User: How does a binder cover a surface where exposed hydrophobic side chains lie among both acidic and basic ones? The target is a DUF5071 domain-containing protein from Alphaproteobacteria, and the binder is a nanobody.

Target: MTQEAVSRLCRIVPVLSDQLGPAQLDAAVRLLDALVHPLSSDDIRALMRLLPREGDLAHGLNWTILHAIEASPDWPLWDTLEDRESERVRIFLVRLANDGCHPPWERGEG

Starting nanobody: EVQLVESGGGLVQPGGSLRLSCAASGFTIRDYSMAWFRQAPGKEREFVAESNRNGRTDYGASVVGRFTMSRDDSKNTVYLQMNSLRAEDTAVYYCAAFEERRGYAILGYWGQGTLVTVSS

Predicted structure:
Amino acid sequence: MTQEAVSRLCRIVPVLSDQLGPAQLDAAVRLLDALVHPLSSDDIRALMRLLPREGDLAHGLNWTILHAIEASPDWPLWDTLEDRESERVRIFLVRLANDGCHPPWERGEG
Amino acid sequence: EVQLVESGGGLVQPGGSLRLSCAASGFTIRDYSMAWFRQAPGKEREFVAESNRNGRTDYGASVVGRFTMSRDDSKNTVYLQMNSLRAEDTAVYYCAAFEERRGYAILGYWGQGTLVTVSS
Repeated sequence: MTQEAVSRLCRIVPVLSDQLGPAQLDAAVRLLDALVHPLSSDDIRALMRLLPREGDLAHGLNWTILHAIEASPDWPLWDTLEDRESERVRIFLVRLANDGCHPPWERGEG
Repeated sequence: EVQLVESGGGLVQPGGSLRLSCAASGFTIRDYSMAWFRQAPGKEREFVAESNRNGRTDYGASVVGRFTMSRDDSKNTVYLQMNSLRAEDTAVYYCAAFEERRGYAILGYWGQGTLVTVSS
């Protein structure tokens, strides 16, 4: 079950992008500030869907979300990281590799 | 007043090097994850590098092995050493700071950017 702040954020926008209007941005900021940490696996999955596949920072909000996800004890969720063609996925994978964390399919668990 | 001020941008030939600096004032970077992003004309902002307060550094795939980020907490400054520059590195480079206390500072601080042009 996802927390209410995550559910509300998903209803405001389909994707967090730099194209957010001022009212949407302000609402997103308030909801992200209201998140209860650490994030659950359900929260992580919902937030991952808001992140664009490529390059968009949404005024820094997407990077804030990246940090919140990485702080969760449930992270990594390897099934969210299978599409290496996504720039977002590659960013998470590079950061996990720097911690010595590698996906099961790369460790010969295939 | 909180500021991040980038410097060191300029025109450089392919294969050349530049070192960017980002000086912070109005806060101490010790408790922050410091990052570099870049935006090429007509493109969205791209992650370049990030250094957390513990000294761990992460790089974007397009720059790993060529760029080195460092931080000097005593000077409240971060640096980006850019080597083996290519035309596709042409962009405005932005410094950003994201507070690590809760791992979720909502809107961090952003600099105004410094232009790097790689051209023969």

Expert: It has to shield the greasy groups from water while finding partners for the polar groups it covers. All structures and binding effects here are computed predictions, not experimental findings. Numbering runs sequentially along each chain, with no antibody scheme. Every change is in the nanobody, and each variant is compared with the template, the best design so far.

User: How does the Asp58Gly, Phe98Ile variant bind compared with the starting template?

Expert: It is predicted to bind far more weakly. In the template, CDR2's Asp58 forms a salt bridge with target Arg95 and a hydrogen bond with target Asn98, while CDR3's Phe98 lies against target Trp63 and His67. The variant has no reliable pose, and neither change can be blamed alone.

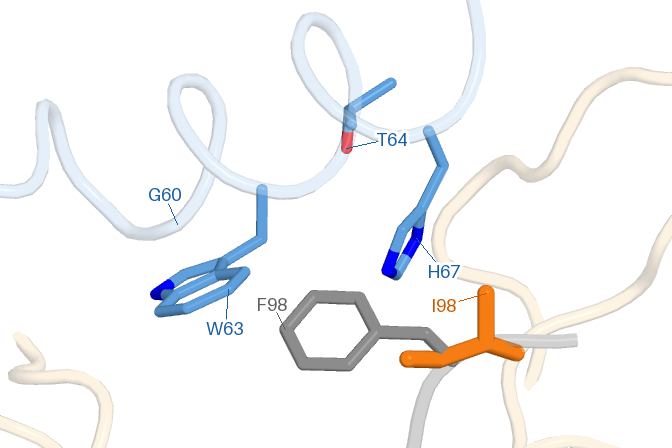
Phe98Ile near target Trp63 and His67, with the old side chain gray, the new one orange and target residues blue. Throughout, dashed lines are the polar contacts of just the one model drawn; the text goes by what most predictions agree on, which may be fewer bonds.

User: How does Glu50Ser with Tyr104Phe fare?

Expert: It fares far worse in the prediction. Glu50 in CDR2 hydrogen-bonds to target Trp63 and His67 and pairs with target Arg95; Tyr104 in CDR3 rests on target His37. A short, neutral serine probably cannot replace that polar network, though no dependable structure emerges to check.

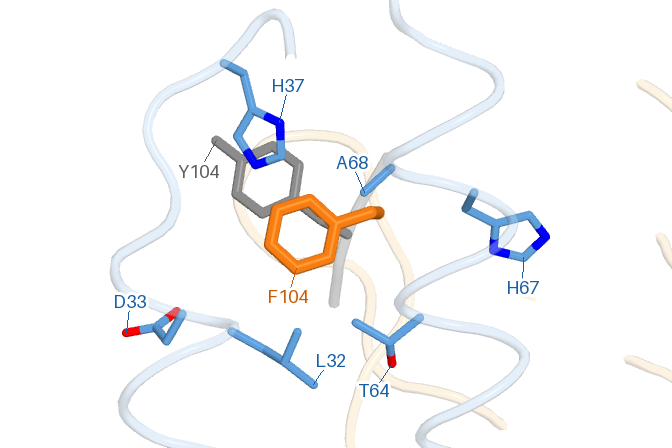
Tyr104Phe near target Asp33, His37 and His67.

User: Would Asp58Thr with Phe98Tyr be a gain or a loss?

Expert: A large predicted loss. Threonine removes the charge facing target Arg95, and tyrosine adds a hydroxyl to the ring beside target Trp63 and His67. Either could be costly, but the variant's placement is too uncertain to tell.

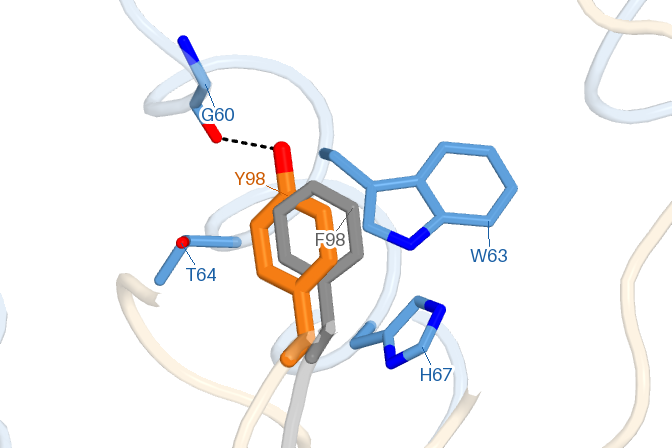
Phe98Tyr near target Trp63, Thr64 and His67.

User: Asp58Val with Tyr104Phe: keep or toss?

Expert: Keep; predicted binding improves greatly, and both changes enter the template. Val58 trades aspartate's polar bonds for packing against target Arg95 and Asn98. Phe104 loses the contact with target His37 and finds no steady replacement. These contacts do not readily explain so large a gain.

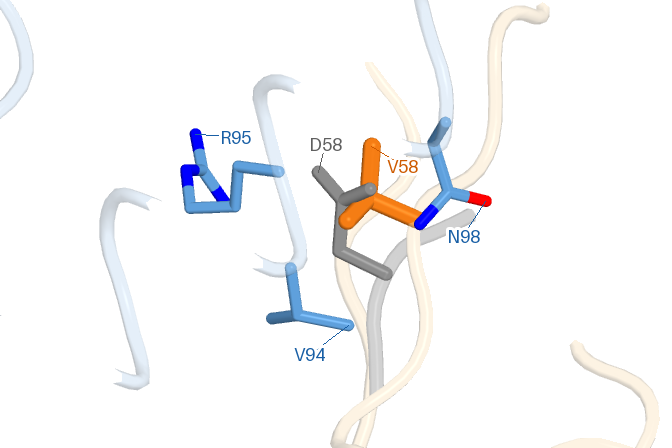
Asp58Val near target Val94, Arg95 and Asn98.

User: Describe how Glu50Ile with Val58Trp binds compared with this new template.

Expert: It is modelled as binding far more weakly, with no trustworthy pose. Isoleucine cannot make glutamate's polar bonds to target Trp63, His67 and Arg95, and tryptophan may be too bulky where valine meets target Arg95 and Asn98.

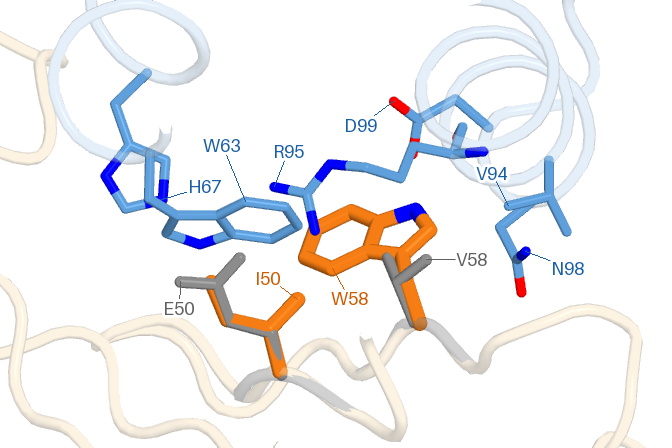
Val58Trp and Glu50Ile laid onto the earlier design's pose, near target Trp63, His67, Arg95 and Asn98.

User: How does Gly103Ala with Leu107Lys, both in CDR3, fare?

Expert: Far worse, by prediction. Gly103 only grazes target Asp33, but Leu107 nestles against target Val29, His59 and Leu61. Neither replacement holds a steady contact. That largely hydrophobic patch probably offers lysine too little to make up for shedding the water around its charge.

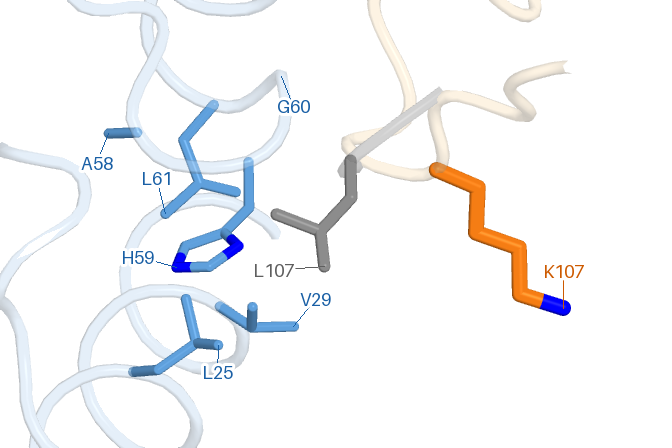
Leu107Lys near target Val29, His59 and Leu61.

User: Is Asn52Arg with Ile106Pro a gain or a loss?

Expert: A predicted gain, and both changes are carried forward. In CDR2, Asn52 has no stable partner, whereas Arg52 forms a salt bridge with target Asp99 and a hydrogen bond with target Asn98, despite lying near the target's positive Arg95. Its neighbours engage too: Asn54 bonds to target Asp99, while Arg56 and the backbone of Thr57 meet target Asn98.

In CDR3, Pro106 packs less widely than isoleucine but still meets target Val29 and Asp33 and keeps the backbone hydrogen bond to target Thr64. The richer CDR2 network may explain the gain, though proline could also help by stiffening its loop.

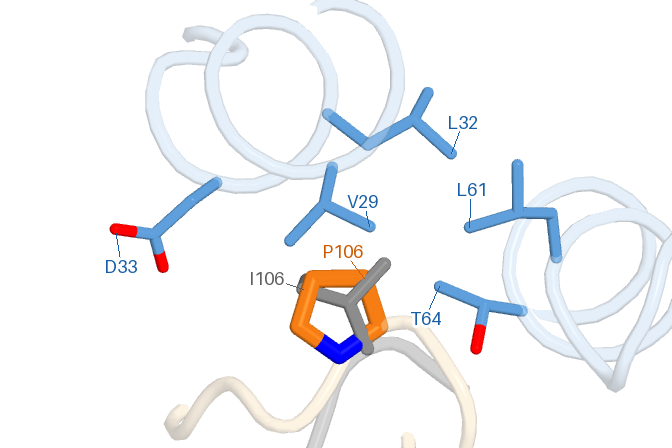
Ile106Pro near target Val29, Asp33 and Thr64.

User: Arg56Gln with Phe98Ile: keep or toss?

Expert: Toss; computed binding worsens sharply, and no convincing pose remains. Glutamine lacks the charge that pairs Arg56 with target Asp99, and isoleucine lacks the flat ring that lies against target Trp63 and His67. Both losses may matter.

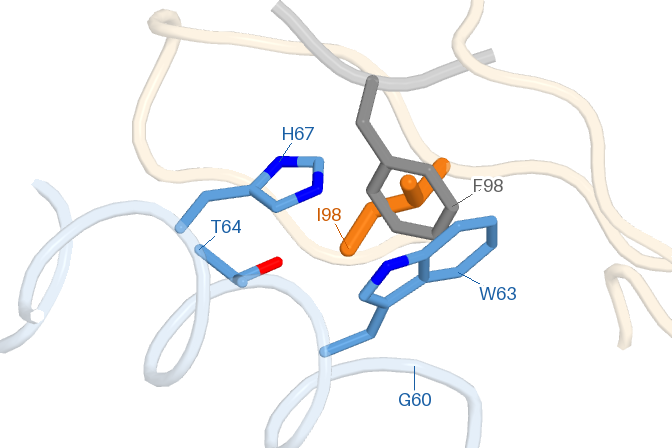
Phe98Ile near target Gly60, Trp63, Thr64 and His67.

User: How does Arg52Glu with Glu100Asp bind?

Expert: More weakly than the template, the prediction says. Glu52 gains a salt bridge with target Arg95 but sits near the target's negative Glu70, and much of the CDR2 network around target Asn98 and Asp99 disappears. In CDR3, the shorter Asp100 loses glutamate's contact with target His67. The new ion pair apparently does not cover these costs.

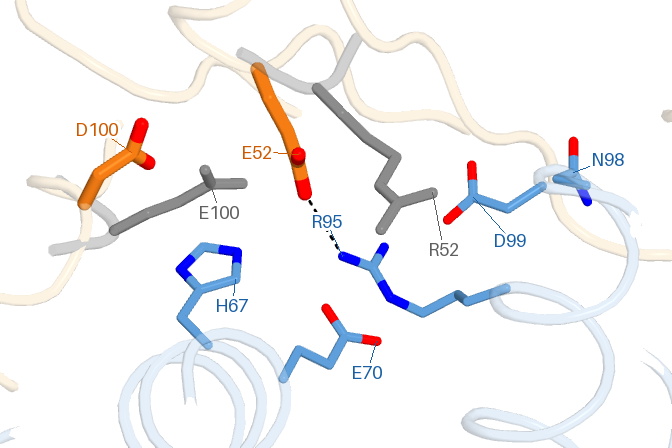
Arg52Glu and Glu100Asp near target His67, Glu70, Arg95 and Asp99.

User: How does Arg56Ser with Phe98Trp fare?

Expert: It is predicted to fare worse. Trp98 stays against target Trp63 and His67 and adds a hydrogen bond to target Thr64. Ser56 bonds to target Asn98 but gives up the salt bridge with target Asp99, and the binder's Arg52 and Thr57 lose their bonds to that asparagine. The damage in CDR2 may outweigh anything the larger ring adds.

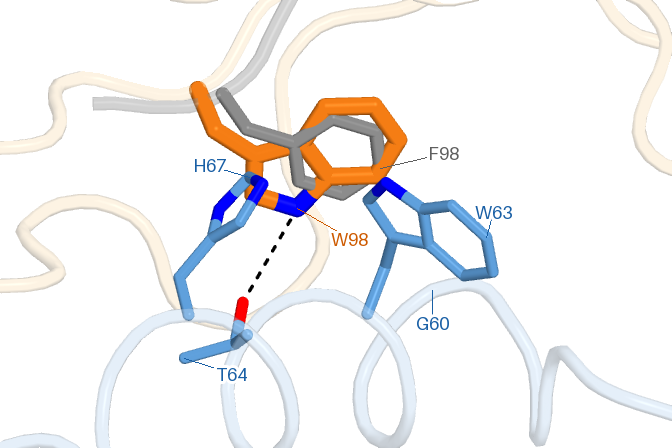
Phe98Trp near target Trp63, Thr64 and His67.

User: Would Ala105Thr with Pro106Tyr be a gain or a loss?

Expert: A large loss in modelled binding. Neither side chain at 105 engages the target steadily. Tyr106 keeps the backbone bond to target Thr64 but shifts from the target's Val29 and Asp33 toward its Leu32 and Leu61. Over in CDR2, hydrogen bonds to target Asn98 and Asp99 vanish, although Arg52 gains a salt bridge with target Glu70. The bulky ring may be nudging the whole binder.

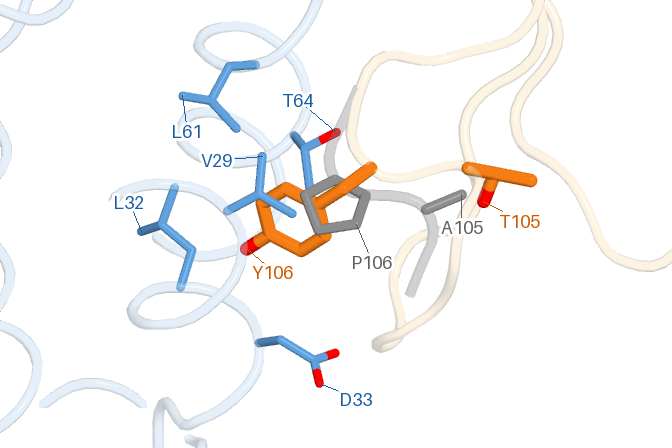
Pro106Tyr and Ala105Thr near target Val29, Leu32, Leu61 and Thr64.

User: Arg52Tyr with Thr57Tyr: keep or toss?

Expert: Toss; predicted binding worsens. Tyr52 hydrogen-bonds to target Arg95 in place of arginine's links to target Asn98 and Asp99. Tyr57 merely brushes target Asn98, where threonine makes a backbone hydrogen bond. The binder's Asn54 and Arg56 lose contacts too, suggesting that these loop residues depend on one another.

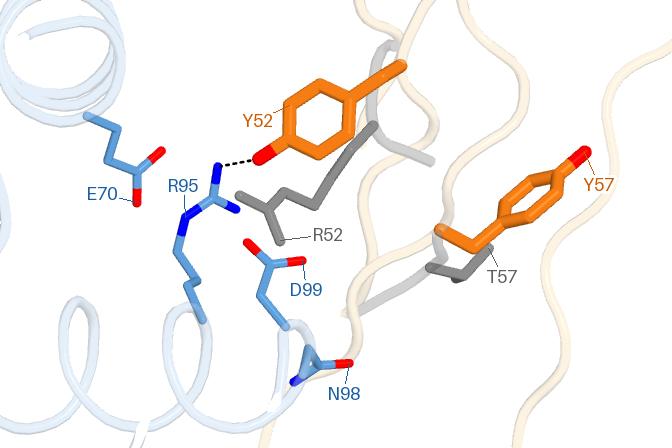
Arg52Tyr and Thr57Tyr near target Arg95, Asn98 and Asp99.

User: Describe how Arg56Phe with Arg101Glu binds.

Expert: It is expected to bind far more weakly than the template. Phe56 only skims target Asp99, with no charge to pair with it, and the neighbouring CDR2 hydrogen bonds are lost. Position 101 in CDR3 has no lasting contact before or after, so any effect there is probably indirect.

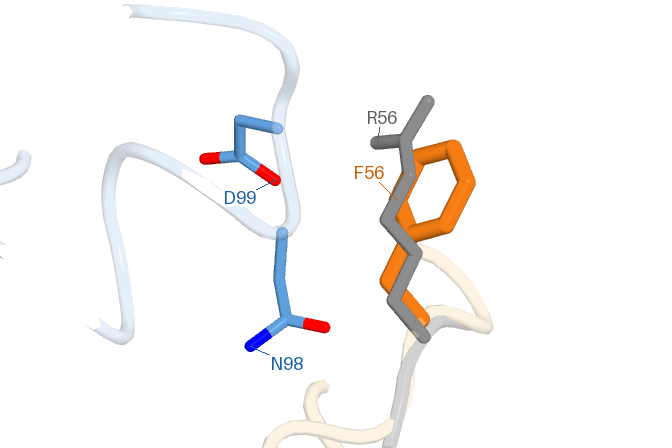
Arg56Phe near target Asn98 and Asp99.

User: And how does Arg56Phe fare with Leu107Asn?

Expert: Far worse in the prediction, with no well-defined complex. The variant removes the charge facing target Asp99 and puts a polar amide where leucine covers target Val29, His59 and Leu61, plausibly weakening separate parts of the interface at once.

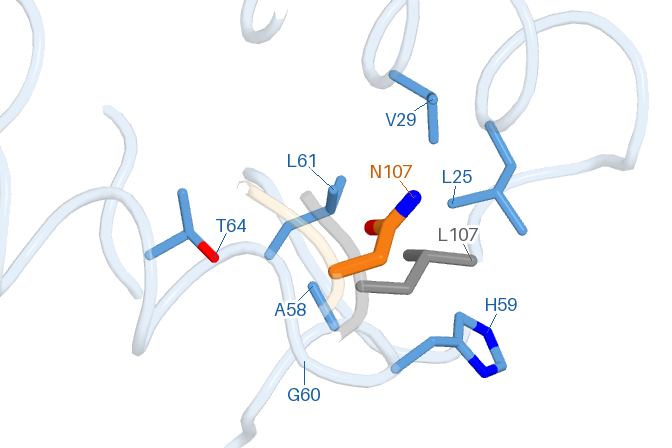
Leu107Asn laid onto the earlier design's pose, near target Val29, His59 and Leu61.

User: Is Glu100Val with Phe104Tyr a gain or a loss?

Expert: Neither; predicted binding is about the same, and the template stays. Val100 keeps the contact with target His67 and extends to target His37, Thr64 and Ala68, while the binder's Gly103 gains a backbone bond to target Asp33. Either ring at 104 only grazes that aspartate. Added contacts need not mean a better design.

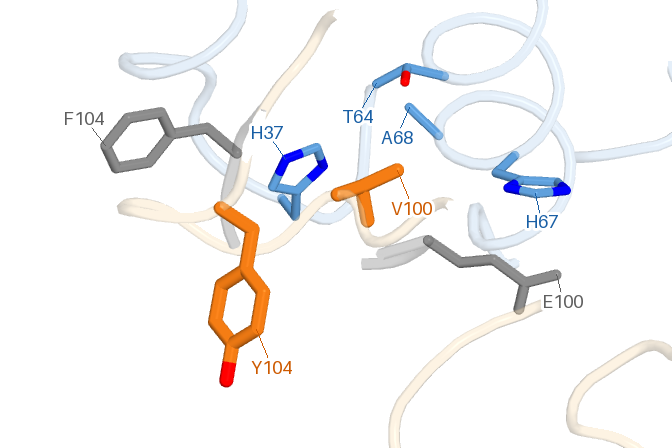
Glu100Val and Phe104Tyr near target His37, Thr64, His67 and Ala68, with the old binder laid onto the new pose.

User: Arg56Thr with Arg101Glu: keep or toss?

Expert: Toss; computed binding worsens. Thr56 loses arginine's hold on target Asn98 and Asp99, the nearby CDR2 hydrogen bonds go too, and Glu101 hardly reaches target His37. The setback is smaller than with Arg56Phe and the same Arg101Glu, so a small polar residue seems less disruptive at 56 than a phenyl ring.

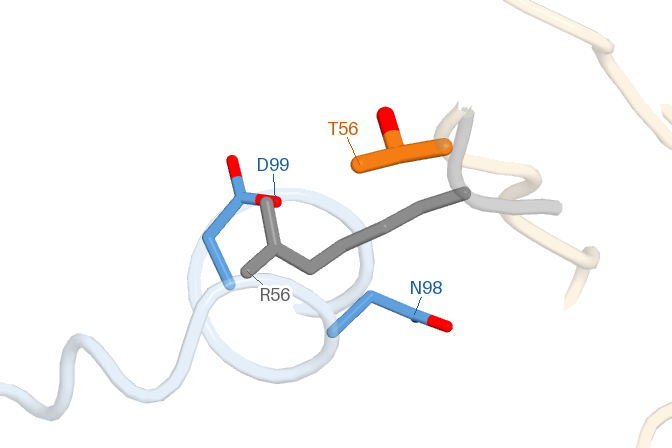
Arg56Thr near target Asn98 and Asp99.

User: How does Asn54Arg with Arg56Ser bind?

Expert: Far more weakly, by prediction. Arg54 finds no steady partner, whereas asparagine bonds to target Asp99. Ser56 bonds to target Asn98, but its position loses the salt bridge, and the binder's Arg52 and Thr57 lose their hydrogen bonds. The loop's net charge is unchanged, so where the arginine sits appears to matter.

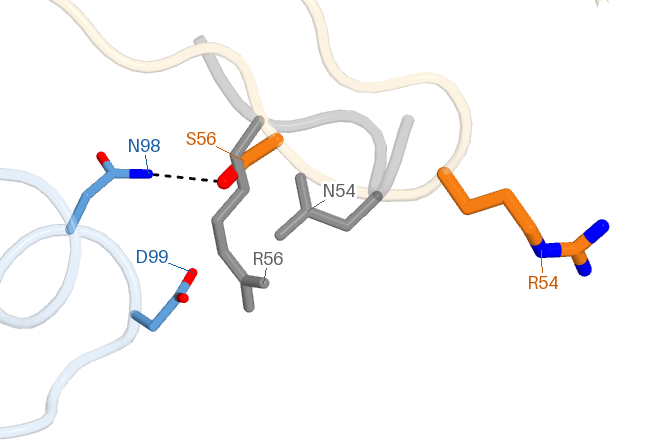
Arg56Ser and Asn54Arg near target Asn98 and Asp99.

User: How does Ser33Asn with Leu107Glu fare?

Expert: It is predicted to fare far worse, and cannot be placed reliably. Ser33 in CDR1 only brushes target His67, while Leu107 covers target Val29, His59 and Leu61. Variants with positive, neutral polar and negative residues at 107 all suffer, which suggests a need for hydrophobic packing, although each carries another change.

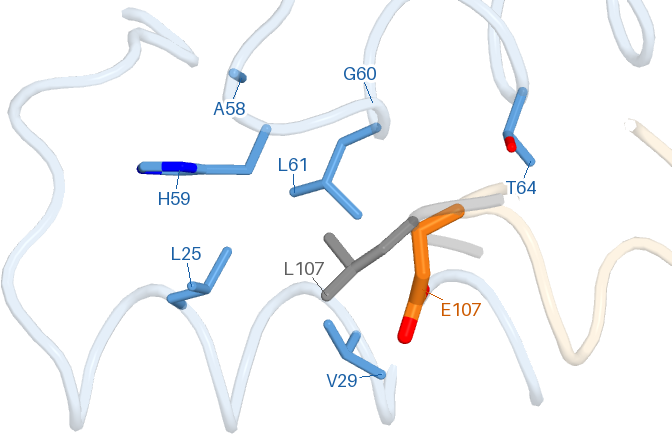
Leu107Glu laid onto the earlier design's pose, near target Val29, His59 and Leu61.

User: Would Glu100Asn with Gly108Pro be a gain or a loss?

Expert: A predicted gain, and both changes join the template. Asn100 hydrogen-bonds to target His67, which glutamate only leans on. Pro108 in CDR3 settles against target Gly60, where glycine has no steady contact. Elsewhere, the binder's Phe104 meets target His37 and His67 and its Arg52 pairs with target Glu70, while its Glu50 and Val58 lose packing against target Trp63 and Val94, respectively. A better polar match and a stiffer loop may both contribute.

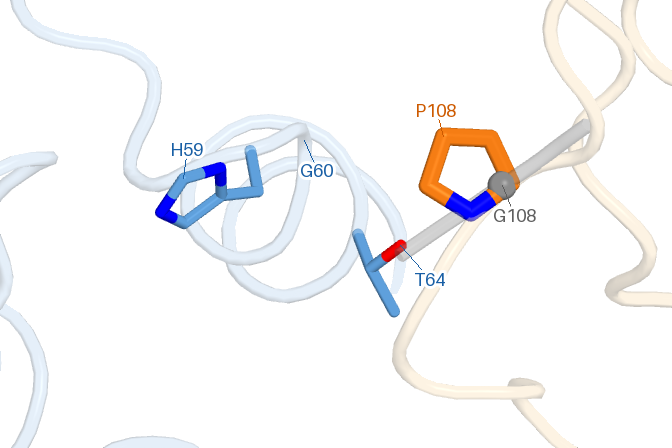
Gly108Pro near target His59, Gly60 and Thr64.

User: Which design is best overall?

Expert: That latest template, which is predicted to bind far better than the start, in a confidently modelled complex. It carries Asn52Arg, Asp58Val, Glu100Asn, Tyr104Phe, Ile106Pro and Gly108Pro.

Final nanobody: EVQLVESGGGLVQPGGSLRLSCAASGFTIRDYSMAWFRQAPGKEREFVAESRRNGRTVYGASVVGRFTMSRDDSKNTVYLQMNSLRAEDTAVYYCAAFENRRGFAPLPYWGQGTLVTVSS

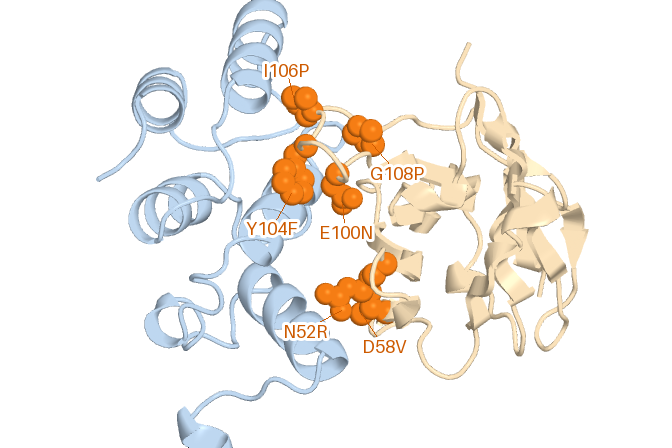
The whole final complex, with the target pale blue, the binder pale orange and side chains that differ from the start as orange spheres.

User: What does this target want from a binder?

Expert: The predictions favor hydrophobic packing beside a precisely placed polar network, though paired changes leave individual roles inferred.

In CDR2, they favor glutamate at 50, facing target Trp63, His67 and Arg95, and a compact valine at 58 against target Arg95. Arginines at 52 and 56, supported by Asn54 and the backbone of Thr57, surround target Asn98 and Asp99.

In CDR3, they favor phenylalanine at 98 against target Trp63 and His67, and leucine at 107 on target Val29, His59 and Leu61, flanked by prolines at 106 and 108. Positions 100 and 104 seem more tolerant, with asparagine and phenylalanine meeting target His67 in the best design. The unvaried framework residues Phe37, Arg45, Phe47 and Trp110 cover target Leu57, His59 and Trp63.

The predictions argue against polar or charged side chains at 107, bulky rings at 58 or 106, replacing Glu50 or Phe98, and removing or relocating the arginines that face target Asp99.